# Reshaping a nanobody against a MoaF-like protein

A phenylalanine on one of the target's β-strands meets both a loop and the framework of the starting nanobody. The site around it mixes histidines, tyrosines and acidic residues, mostly on strands. The target is a MoaF-like domain-containing protein from Brevibacillus, and the sequence shown may be just one domain of it.

Target sequence: MHPDFQYVQYSHPLPIYAGRTFRYDYDDGNVFIIHFFDATHRHDEGIAGPHKGFNGYYTFNYVEIDPCVYFMYWLEEVYTVSQVADFNRMLVYTHYTYDEQGVRKSLFHSGTITELY

Starting nanobody: QVQLQESGGGLVQAGGSLRLSCAASGSISYIYFTDWDRQAPGKQRELVATITSDDFTFYADSVKGRFTISRDNAKNTVYLQMNSLKPEDTAVYYCNAAIRDTGGDIENYWGQGTQVTVSS

Folding the sequences together gives this model.
Amino acid sequence: MHPDFQYVQYSHPLPIYAGRTFRYDYDDGNVFIIHFFDATHRHDEGIAGPHKGFNGYYTFNYVEIDPCVYFMYWLEEVYTVSQVADFNRMLVYTHYTYDEQGVRKSLFHSGTITELY
Amino acid sequence: QVQLQESGGGLVQAGGSLRLSCAASGSISYIYFTDWDRQAPGKQRELVATITSDDFTFYADSVKGRFTISRDNAKNTVYLQMNSLKPEDTAVYYCNAAIRDTGGDIENYWGQGTQVTVSS
């Protein structure tokens, strides 16, 4: 293992998203309300597009890869999800993988973040 | 226009109970979730409990087992039952909710807060 790679870790306050709510507008027409309960628990609700009506509750993992930029990852029932949420630029990038009839599939979409104050 | 109104705060002895209410009124199309947050003097605001539109609930570790959030959809009112209160529960309690109004706009709305004081 090469020792010169490191993450920027913030060990003091909770991640800036904890206890806050955001709207993600994706380039494929999906719109979600993302409600972060704390550093590792969230509620995702689809409000428009192909996933309208979706309700998901996740325990997720995160790494702060730059100040206010988070690599997040978790499992859903059929998806493995990797996501970058950039709260400086207010952009989100999401990669899913899943199996469909024995064939591993992946998809990517990205979008903008708006905070609900 | 949408408004949230808290009630039910007050002074209570340690070990006692209070029930907070958050009544939502106005031009409401849909409520996505309602939170109770609290802020003690000199501290950051923290999420205490959440109830979502499909009745999922979440509690901060510090209140789990002592507080219960519930909803009466007929009254657009969310309750926080607070049992076994401790002095460290002393704070201003705020409700907030993500609401789509009848014009289609989705925003977070906040009440003005209700004081809870727990004496030893």
């Amino acid at each position: 293992m090469h020792p010169d790679f490191q993450y920027v870790q913030y060990s003091h306050p909770l991640p800036i998203y904890a206890g806050r709510t955001f709207r993600y507008d994706y380039d494929d027409g999906n719109v979600f309300i993302i409600h972060f309960f704390d550093a590792t628990h969230r509620h995702d609700e689809g409000i428009a597009g192909p996933h309208k009506g979706f309700n998901g509750y996740y325990t997720f993992n995160y790494v702060e890869i730059d100040p206010c930029v988070y690599f997040m990852y978790w499992l859903e029932e059929v998806y493995t999800v990797s996501q970058v949420a950039d709260f400086n630029r207010m952009l989100v990038y999401t990669h899913y993988t899943y199996d469909e009839q024995g064939v591993r599939k992946s998809l990517f979409h990205s979008g903008t973040i708006t905070e609900l104050y | 226009q949408v408004q949230l109104q808290e009630s039910g705060g007050g002074l209570v002895q340690a070990g006692g109970s209070l029930r907070l209410s958050c009544a939502a009124s106005g031009s409401i199309s849909y409520i996505y979730f309602t939170d109770w947050d609290r802020q003690a003097p000199g501290k950051q605001r923290e999420l205490v409990a959440t109830i979502t539109s499909d009745d999922f609930t979440f509690y901060a570790d510090s209140v789990k087992g002592r507080f219960t959030i519930s909803r009466d959809n007929a009254k657009n009112t969310v309750y926080l039952q607070m049992n076994s209160l401790k002095p460290e529960d002393t704070a201003v309690y705020y409700c907030n909710a993500a609401i789509r109004d009848t014009g289609g706009d989705i925003e977070n709305y906040w009440g003005q807060g209700t004081q809870v004081t727990v004496s030893s």

All structures and binding outcomes here are computed, and none has been measured. Residues are numbered sequentially along each chain, not by an antibody scheme. Each mutant carries one replacement in the incumbent, the best nanobody so far, which at first is the starting design.

## Phe56Ile

Binder Phe56, in CDR2, rests against target Phe37 and Tyr57. What happens with isoleucine there?

The replacement is expected to reduce affinity greatly, and the incumbent stays. No reliable bound arrangement emerges, perhaps because a branched aliphatic side chain cannot match the way a flat ring fits against aromatic neighbours.

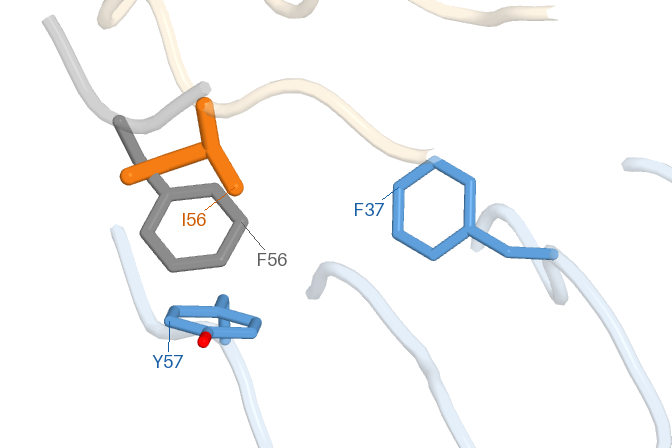
Phe56Ile beside target Phe37 and Tyr57, with the old side chain gray, the new one orange and target residues blue. The close-ups each come from a single predicted structure, whose polar contacts are dashed; the discussion ignores those that don't recur across predictions.

## Asp54Ser

In CDR2, binder Asp54 hydrogen-bonds to target Tyr57 and lies against it. How does serine compare?

The mutant is a far poorer predicted binder and is set aside. Its placement on the target is uncertain. Serine can form hydrogen bonds, but may lack the reach or charge this one needs.

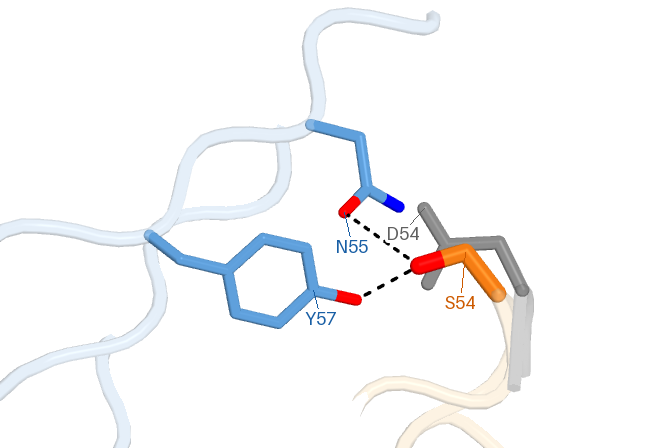
Asp54Ser with target Asn55 and Tyr57.

## Phe56Leu

Can leucine take over the contacts of binder Phe56 with target Phe37 and Tyr57?

Leucine is predicted to be strongly deleterious, so Phe56 remains. The modelling settles on no dependable complex. Leucine keeps the position hydrophobic, which suggests that hydrophobicity alone is insufficient.

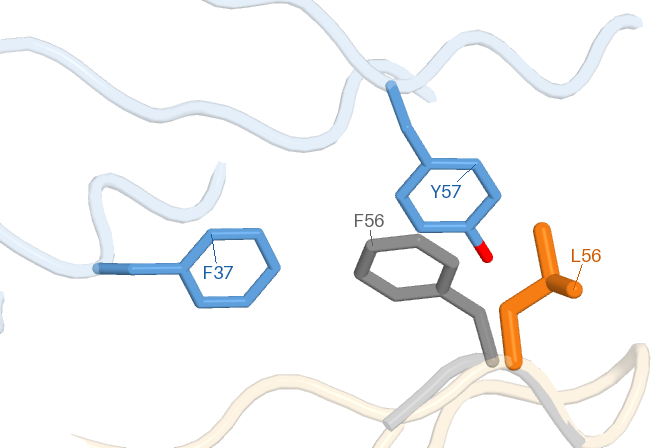
Phe56Leu with target Phe37 and Tyr57.

## Thr50Lys

Binder Thr50, in CDR2, touches target His35 and Phe37. What does lysine do in its place?

This mutant is expected to be a much weaker binder and is dropped. It has no well-defined position on the target. A long, charged side chain may be hard to house where compact threonine fits.

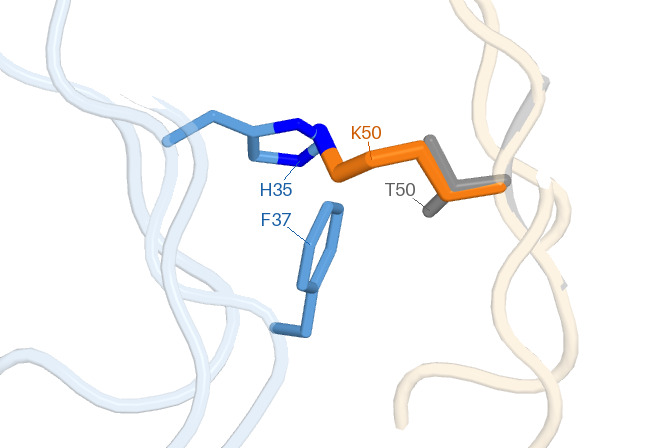
Thr50Lys laid onto the incumbent's pose, with target His35 and Phe37.

## Tyr32Trp

In CDR1, binder Tyr32 leans on target Glu45 and Ile47. What follows from enlarging it to tryptophan?

The replacement is expected to reduce affinity and is not kept. Trp32 retains both neighbours and hydrogen-bonds to Glu45, while binder Asp54 gains a bond to target Asn55. However, binder Trp110 loses its bond to the backbone of target Tyr117. The larger ring may shift the nanobody at a cost the new bonds do not repay.

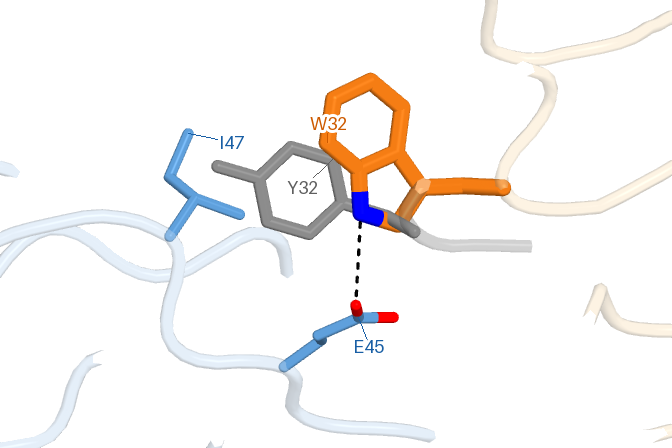
Tyr32Trp with target Glu45 and Ile47.

## Phe33Leu

Binder Phe33, in CDR1, sits against target Thr21 and His35. How does leucine fare?

It gives a poorer predicted binder, leaving the incumbent in place. Leu33 reaches His35 but not Thr21. Binder Thr50 and Ser53 gain hydrogen bonds to target His35 and Glu45 respectively, and binder Leu47 meets target Gly19. Meanwhile binder Phe58 leaves target His41, and binder Trp110 loses its bond to the target backbone. The smaller side chain seems to let the interface resettle less favorably.

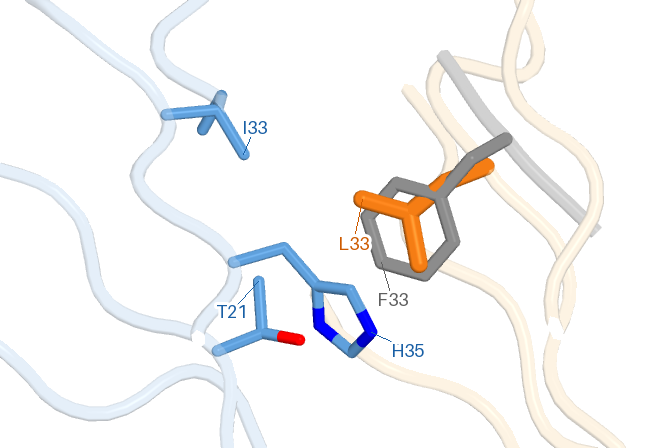
Phe33Leu with target Thr21, Ile33 and His35.

## Phe33Thr

What if threonine replaces binder Phe33 against target Thr21 and His35?

A large loss of affinity is predicted, and the mutant is discarded. No convincing complex forms in the model, possibly because a small, polar residue leaves much of the ring's space empty.

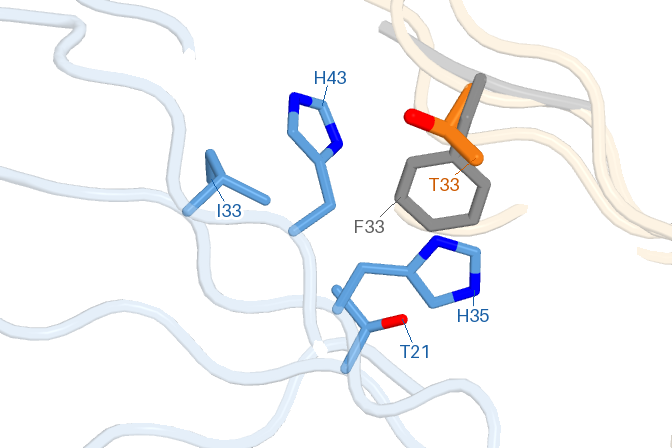
Phe33Thr laid onto the incumbent's pose, with target Thr21, Ile33, His35 and His43.

## Thr50His

How does histidine suit the spot where binder Thr50 meets target His35 and Phe37?

It is predicted to be highly deleterious, and Thr50 stays. The nanobody cannot be placed with confidence. Histidine and lysine are both larger than threonine, so crowding is a plausible common cause.

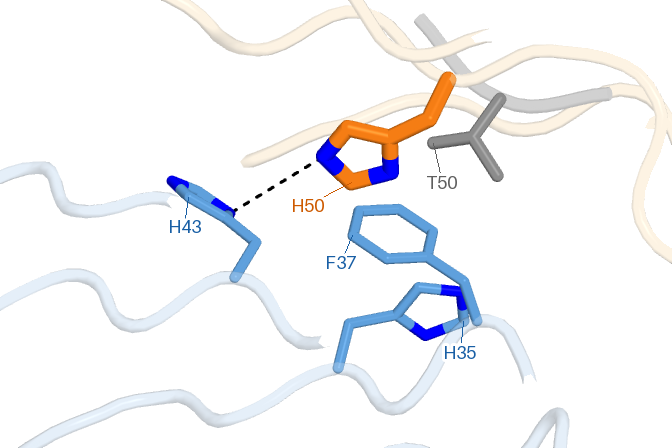
Thr50His with target His35, Phe37 and His43.

## Asp54Arg

Binder Asp54 offers target Tyr57 an acidic hydrogen-bond partner. What does reversing the charge with arginine do?

A much weaker binder is expected, so the incumbent holds. The bound geometry is unresolved. Arginine is far longer and its side chain donates hydrogen bonds where aspartate accepts them, and either difference could matter.

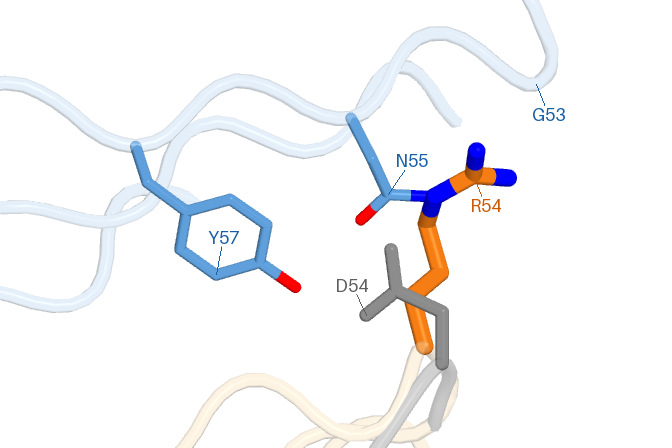
Asp54Arg laid onto the incumbent's pose, with target Gly53, Asn55 and Tyr57.

## Tyr30Gly

Binder Tyr30, in CDR1, only grazes target Glu45. What comes of trimming it to glycine?

The replacement is expected to reduce affinity sharply and is rejected. Gly30 makes no consistent contact with the target. Losing so faint a contact does not explain the result; tyrosine may support the loop's shape, or glycine may make it too flexible.

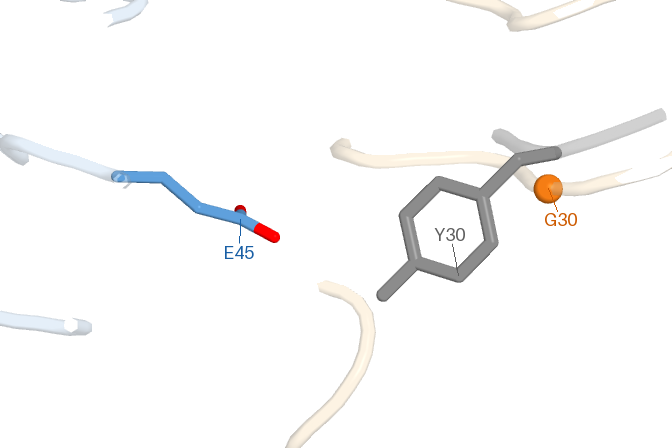
Tyr30Gly with target Glu45.

## Asp54Thr

Can threonine stand in for binder Asp54 as the hydrogen-bond partner of target Tyr57?

The result is a far poorer predicted binder, and Asp54 is retained. No trustworthy binding mode appears. As with serine, a short neutral hydroxyl seems an inadequate substitute for the carboxylate.

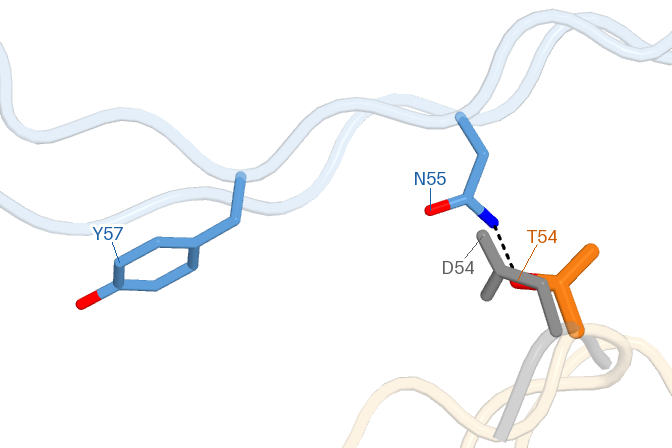
Asp54Thr with target Asn55 and Tyr57.

## Phe56Val

What is the effect of valine where binder Phe56 lies against target Phe37 and Tyr57?

Valine is predicted to be severely deleterious and is not adopted. The model yields no clear complex. With isoleucine and leucine faring likewise, the position appears to need the ring's area and shape.

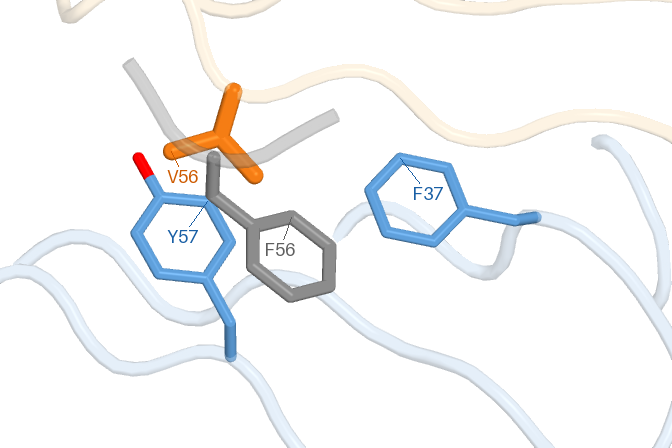
Phe56Val with target Phe37 and Tyr57.

## Phe33His

Binder Phe33 presents a ring to target Thr21 and His35. How does the ring of histidine compare?

The mutant is expected to bind far more weakly, so Phe33 stays. Its docking is uncertain. Histidine is smaller and more polar, and leucine's milder predicted loss suggests that nonpolar bulk matters more here than aromaticity alone.

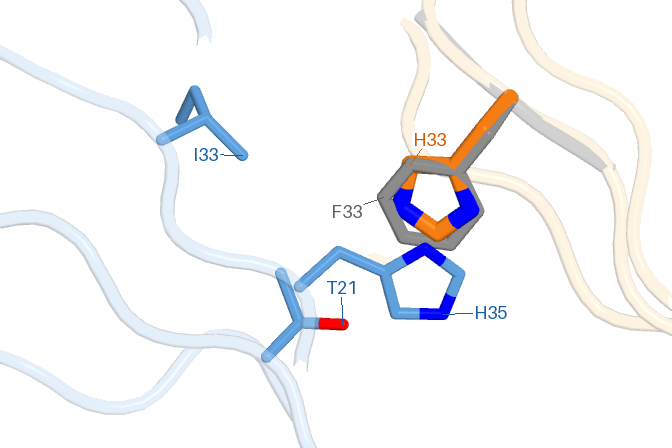
Phe33His laid onto the incumbent's pose, with target Thr21, Ile33 and His35.

## Tyr32Phe

Binder Tyr32 contacts target Glu45 and Ile47. What happens when it loses its hydroxyl and becomes phenylalanine?

The replacement is expected to enhance affinity, and this mutant becomes the incumbent. Phe32 keeps both contacts and adds target Ile33. Binder Tyr30 now hydrogen-bonds to target Glu45, and binder Trp110 touches target Pro3. A wholly nonpolar ring may nestle against the isoleucines better than tyrosine or bulky tryptophan does.

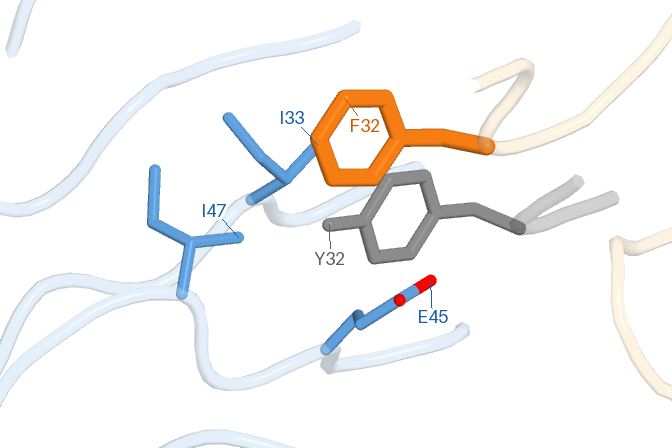
Tyr32Phe with target Ile33, Glu45 and Ile47.

## Phe58Tyr

In CDR2, binder Phe58 rests on target Phe37 and His41. What does tyrosine's extra hydroxyl change?

It is predicted to be about neutral, and the incumbent keeps Phe58. Tyr58 still touches Phe37 but trades His41 for packing and a hydrogen bond with target Asp38. The gain and loss may roughly cancel.

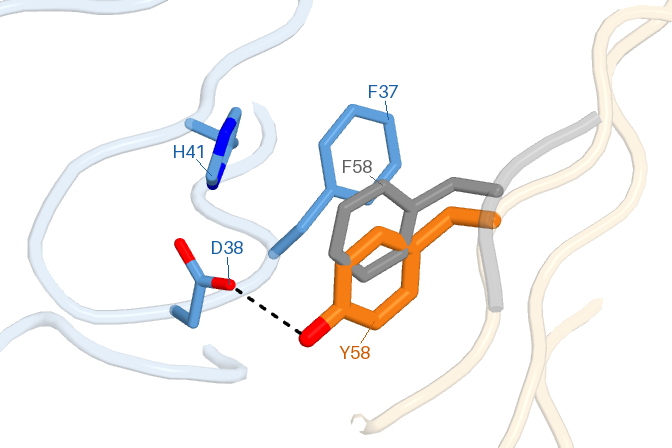
Phe58Tyr with target Phe37, Asp38 and His41.

## Asp35Ser

Binder Asp35, in CDR1, hydrogen-bonds to target His35. How does serine perform there?

This is a poorer predicted binder and is not carried forward. Ser35 only brushes the histidine, probably because it is too short to keep the bond.

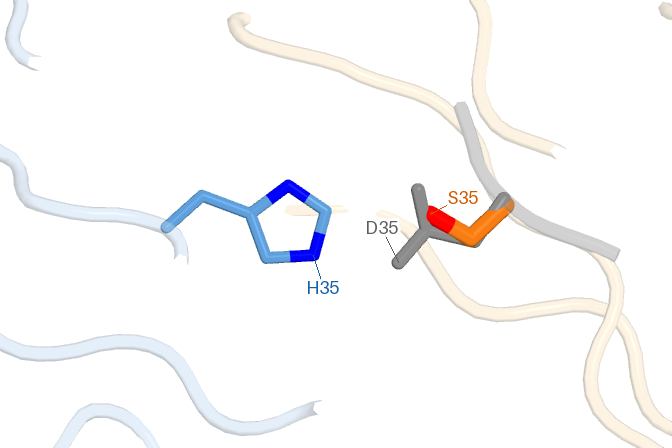
Asp35Ser with target His35.

## Asn108Lys

Binder Asn108, in CDR3, lies against Leu116 and Tyr117 at the end of the target chain. What does lysine do here?

Lysine is predicted to be beneficial and joins Phe32 in a new incumbent. Lys108 keeps both contacts and also reaches target Thr21, packing against it and forming a hydrogen bond, though binder Trp110 leaves target Pro3. Lysine's length probably lets its hydrocarbon stem lie along the terminal residues while its amine reaches the strand.

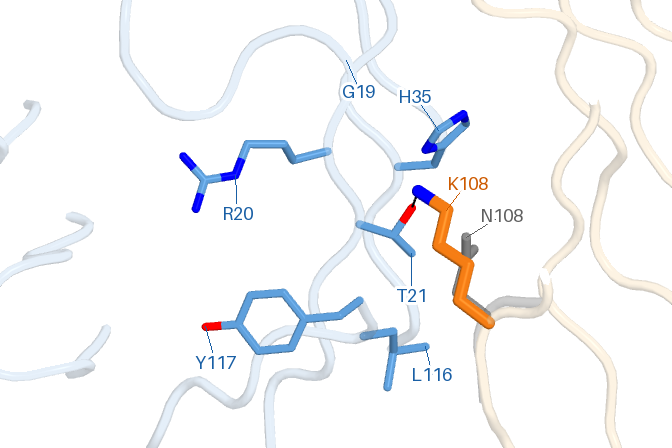
Asn108Lys with target Gly19, Arg20, Thr21, His35, Leu116 and Tyr117.

## Asp54Leu

Binder Asp54 both touches and hydrogen-bonds to target Tyr57. What about leucine, similar in shape but nonpolar?

Affinity is expected to fall steeply, and the incumbent is unchanged. Leu54 rests against target Asn55 and no longer engages Tyr57. Together with serine, threonine and arginine, this points to a need for the carboxylate itself.

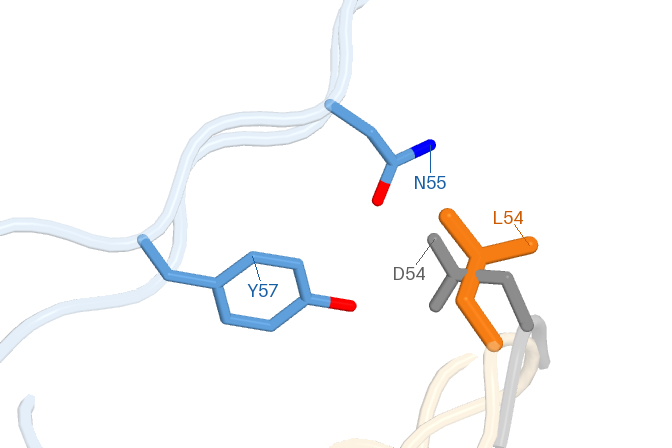
Asp54Leu with target Asn55 and Tyr57.

## Asp35Met

In the incumbent, binder Asp35 presses against target His35 as well as hydrogen-bonding to it. How does methionine fare?

The mutant is expected to be a much weaker binder and is dropped. Met35 touches the histidine without the bond, while binder Tyr30 and Lys108 lose their packing against target Glu45 and Thr21 respectively. Serine also loses the bond, so methionine's bulk may add a further penalty by displacing its neighbours.

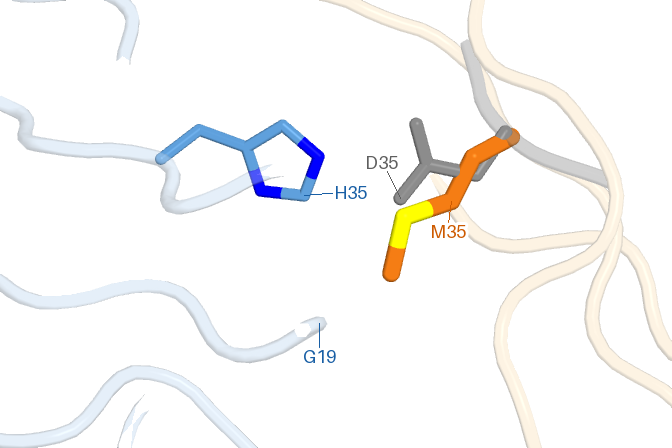
Asp35Met with target Gly19 and His35.

## The resulting nanobody

The best design overall carries Tyr32Phe and Asn108Lys. It is a far better predicted binder than the starting nanobody, and its interface is modelled with confidence.

Final sequence: QVQLQESGGGLVQAGGSLRLSCAASGSISYIFFTDWDRQAPGKQRELVATITSDDFTFYADSVKGRFTISRDNAKNTVYLQMNSLKPEDTAVYYCNAAIRDTGGDIEKYWGQGTQVTVSS

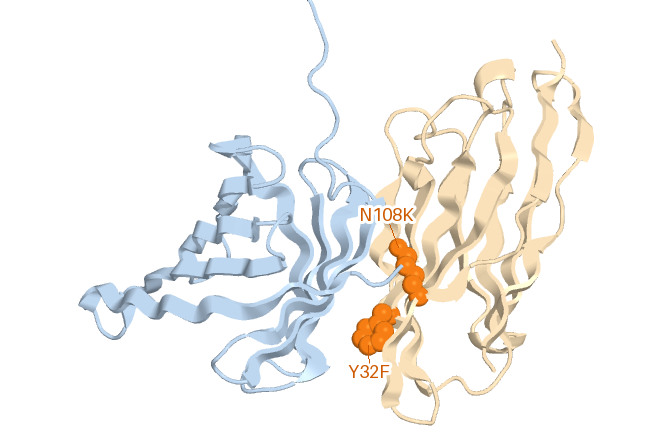
The whole final complex, with the target pale blue, the binder pale orange and the side chains from Tyr32Phe and Asn108Lys as orange spheres.

## What does this target want from a binder?

The predictions favor nonpolar rings spread across the target's strands: binder Phe56 against target Phe37 and Tyr57, binder Phe33 against target Thr21 and His35, and binder Phe32 against target Ile33, Glu45 and Ile47. Binder position 58 accepts phenylalanine or tyrosine about equally.

Among those rings, they favor polar groups of suitable reach. Binder Asp35 and Asp54 hydrogen-bond to target His35 and Tyr57 respectively, and binder Lys108 spans from target Leu116 and Tyr117 to Thr21. Binder Thr50 is best left compact, and Tyr30 is preferred to glycine despite its faint starting contact. Binder Leu47, Thr52 and Trp110 also touch the target, but their preferences are untested.

On the binder, the predictions disfavor aliphatic residues at 56, smaller or polar ones at 33, tryptophan at 32, lysine or histidine at 50, and the loss of either aspartate. An added hydrogen bond does not by itself promise higher predicted affinity, and seems most useful when the main existing contacts survive.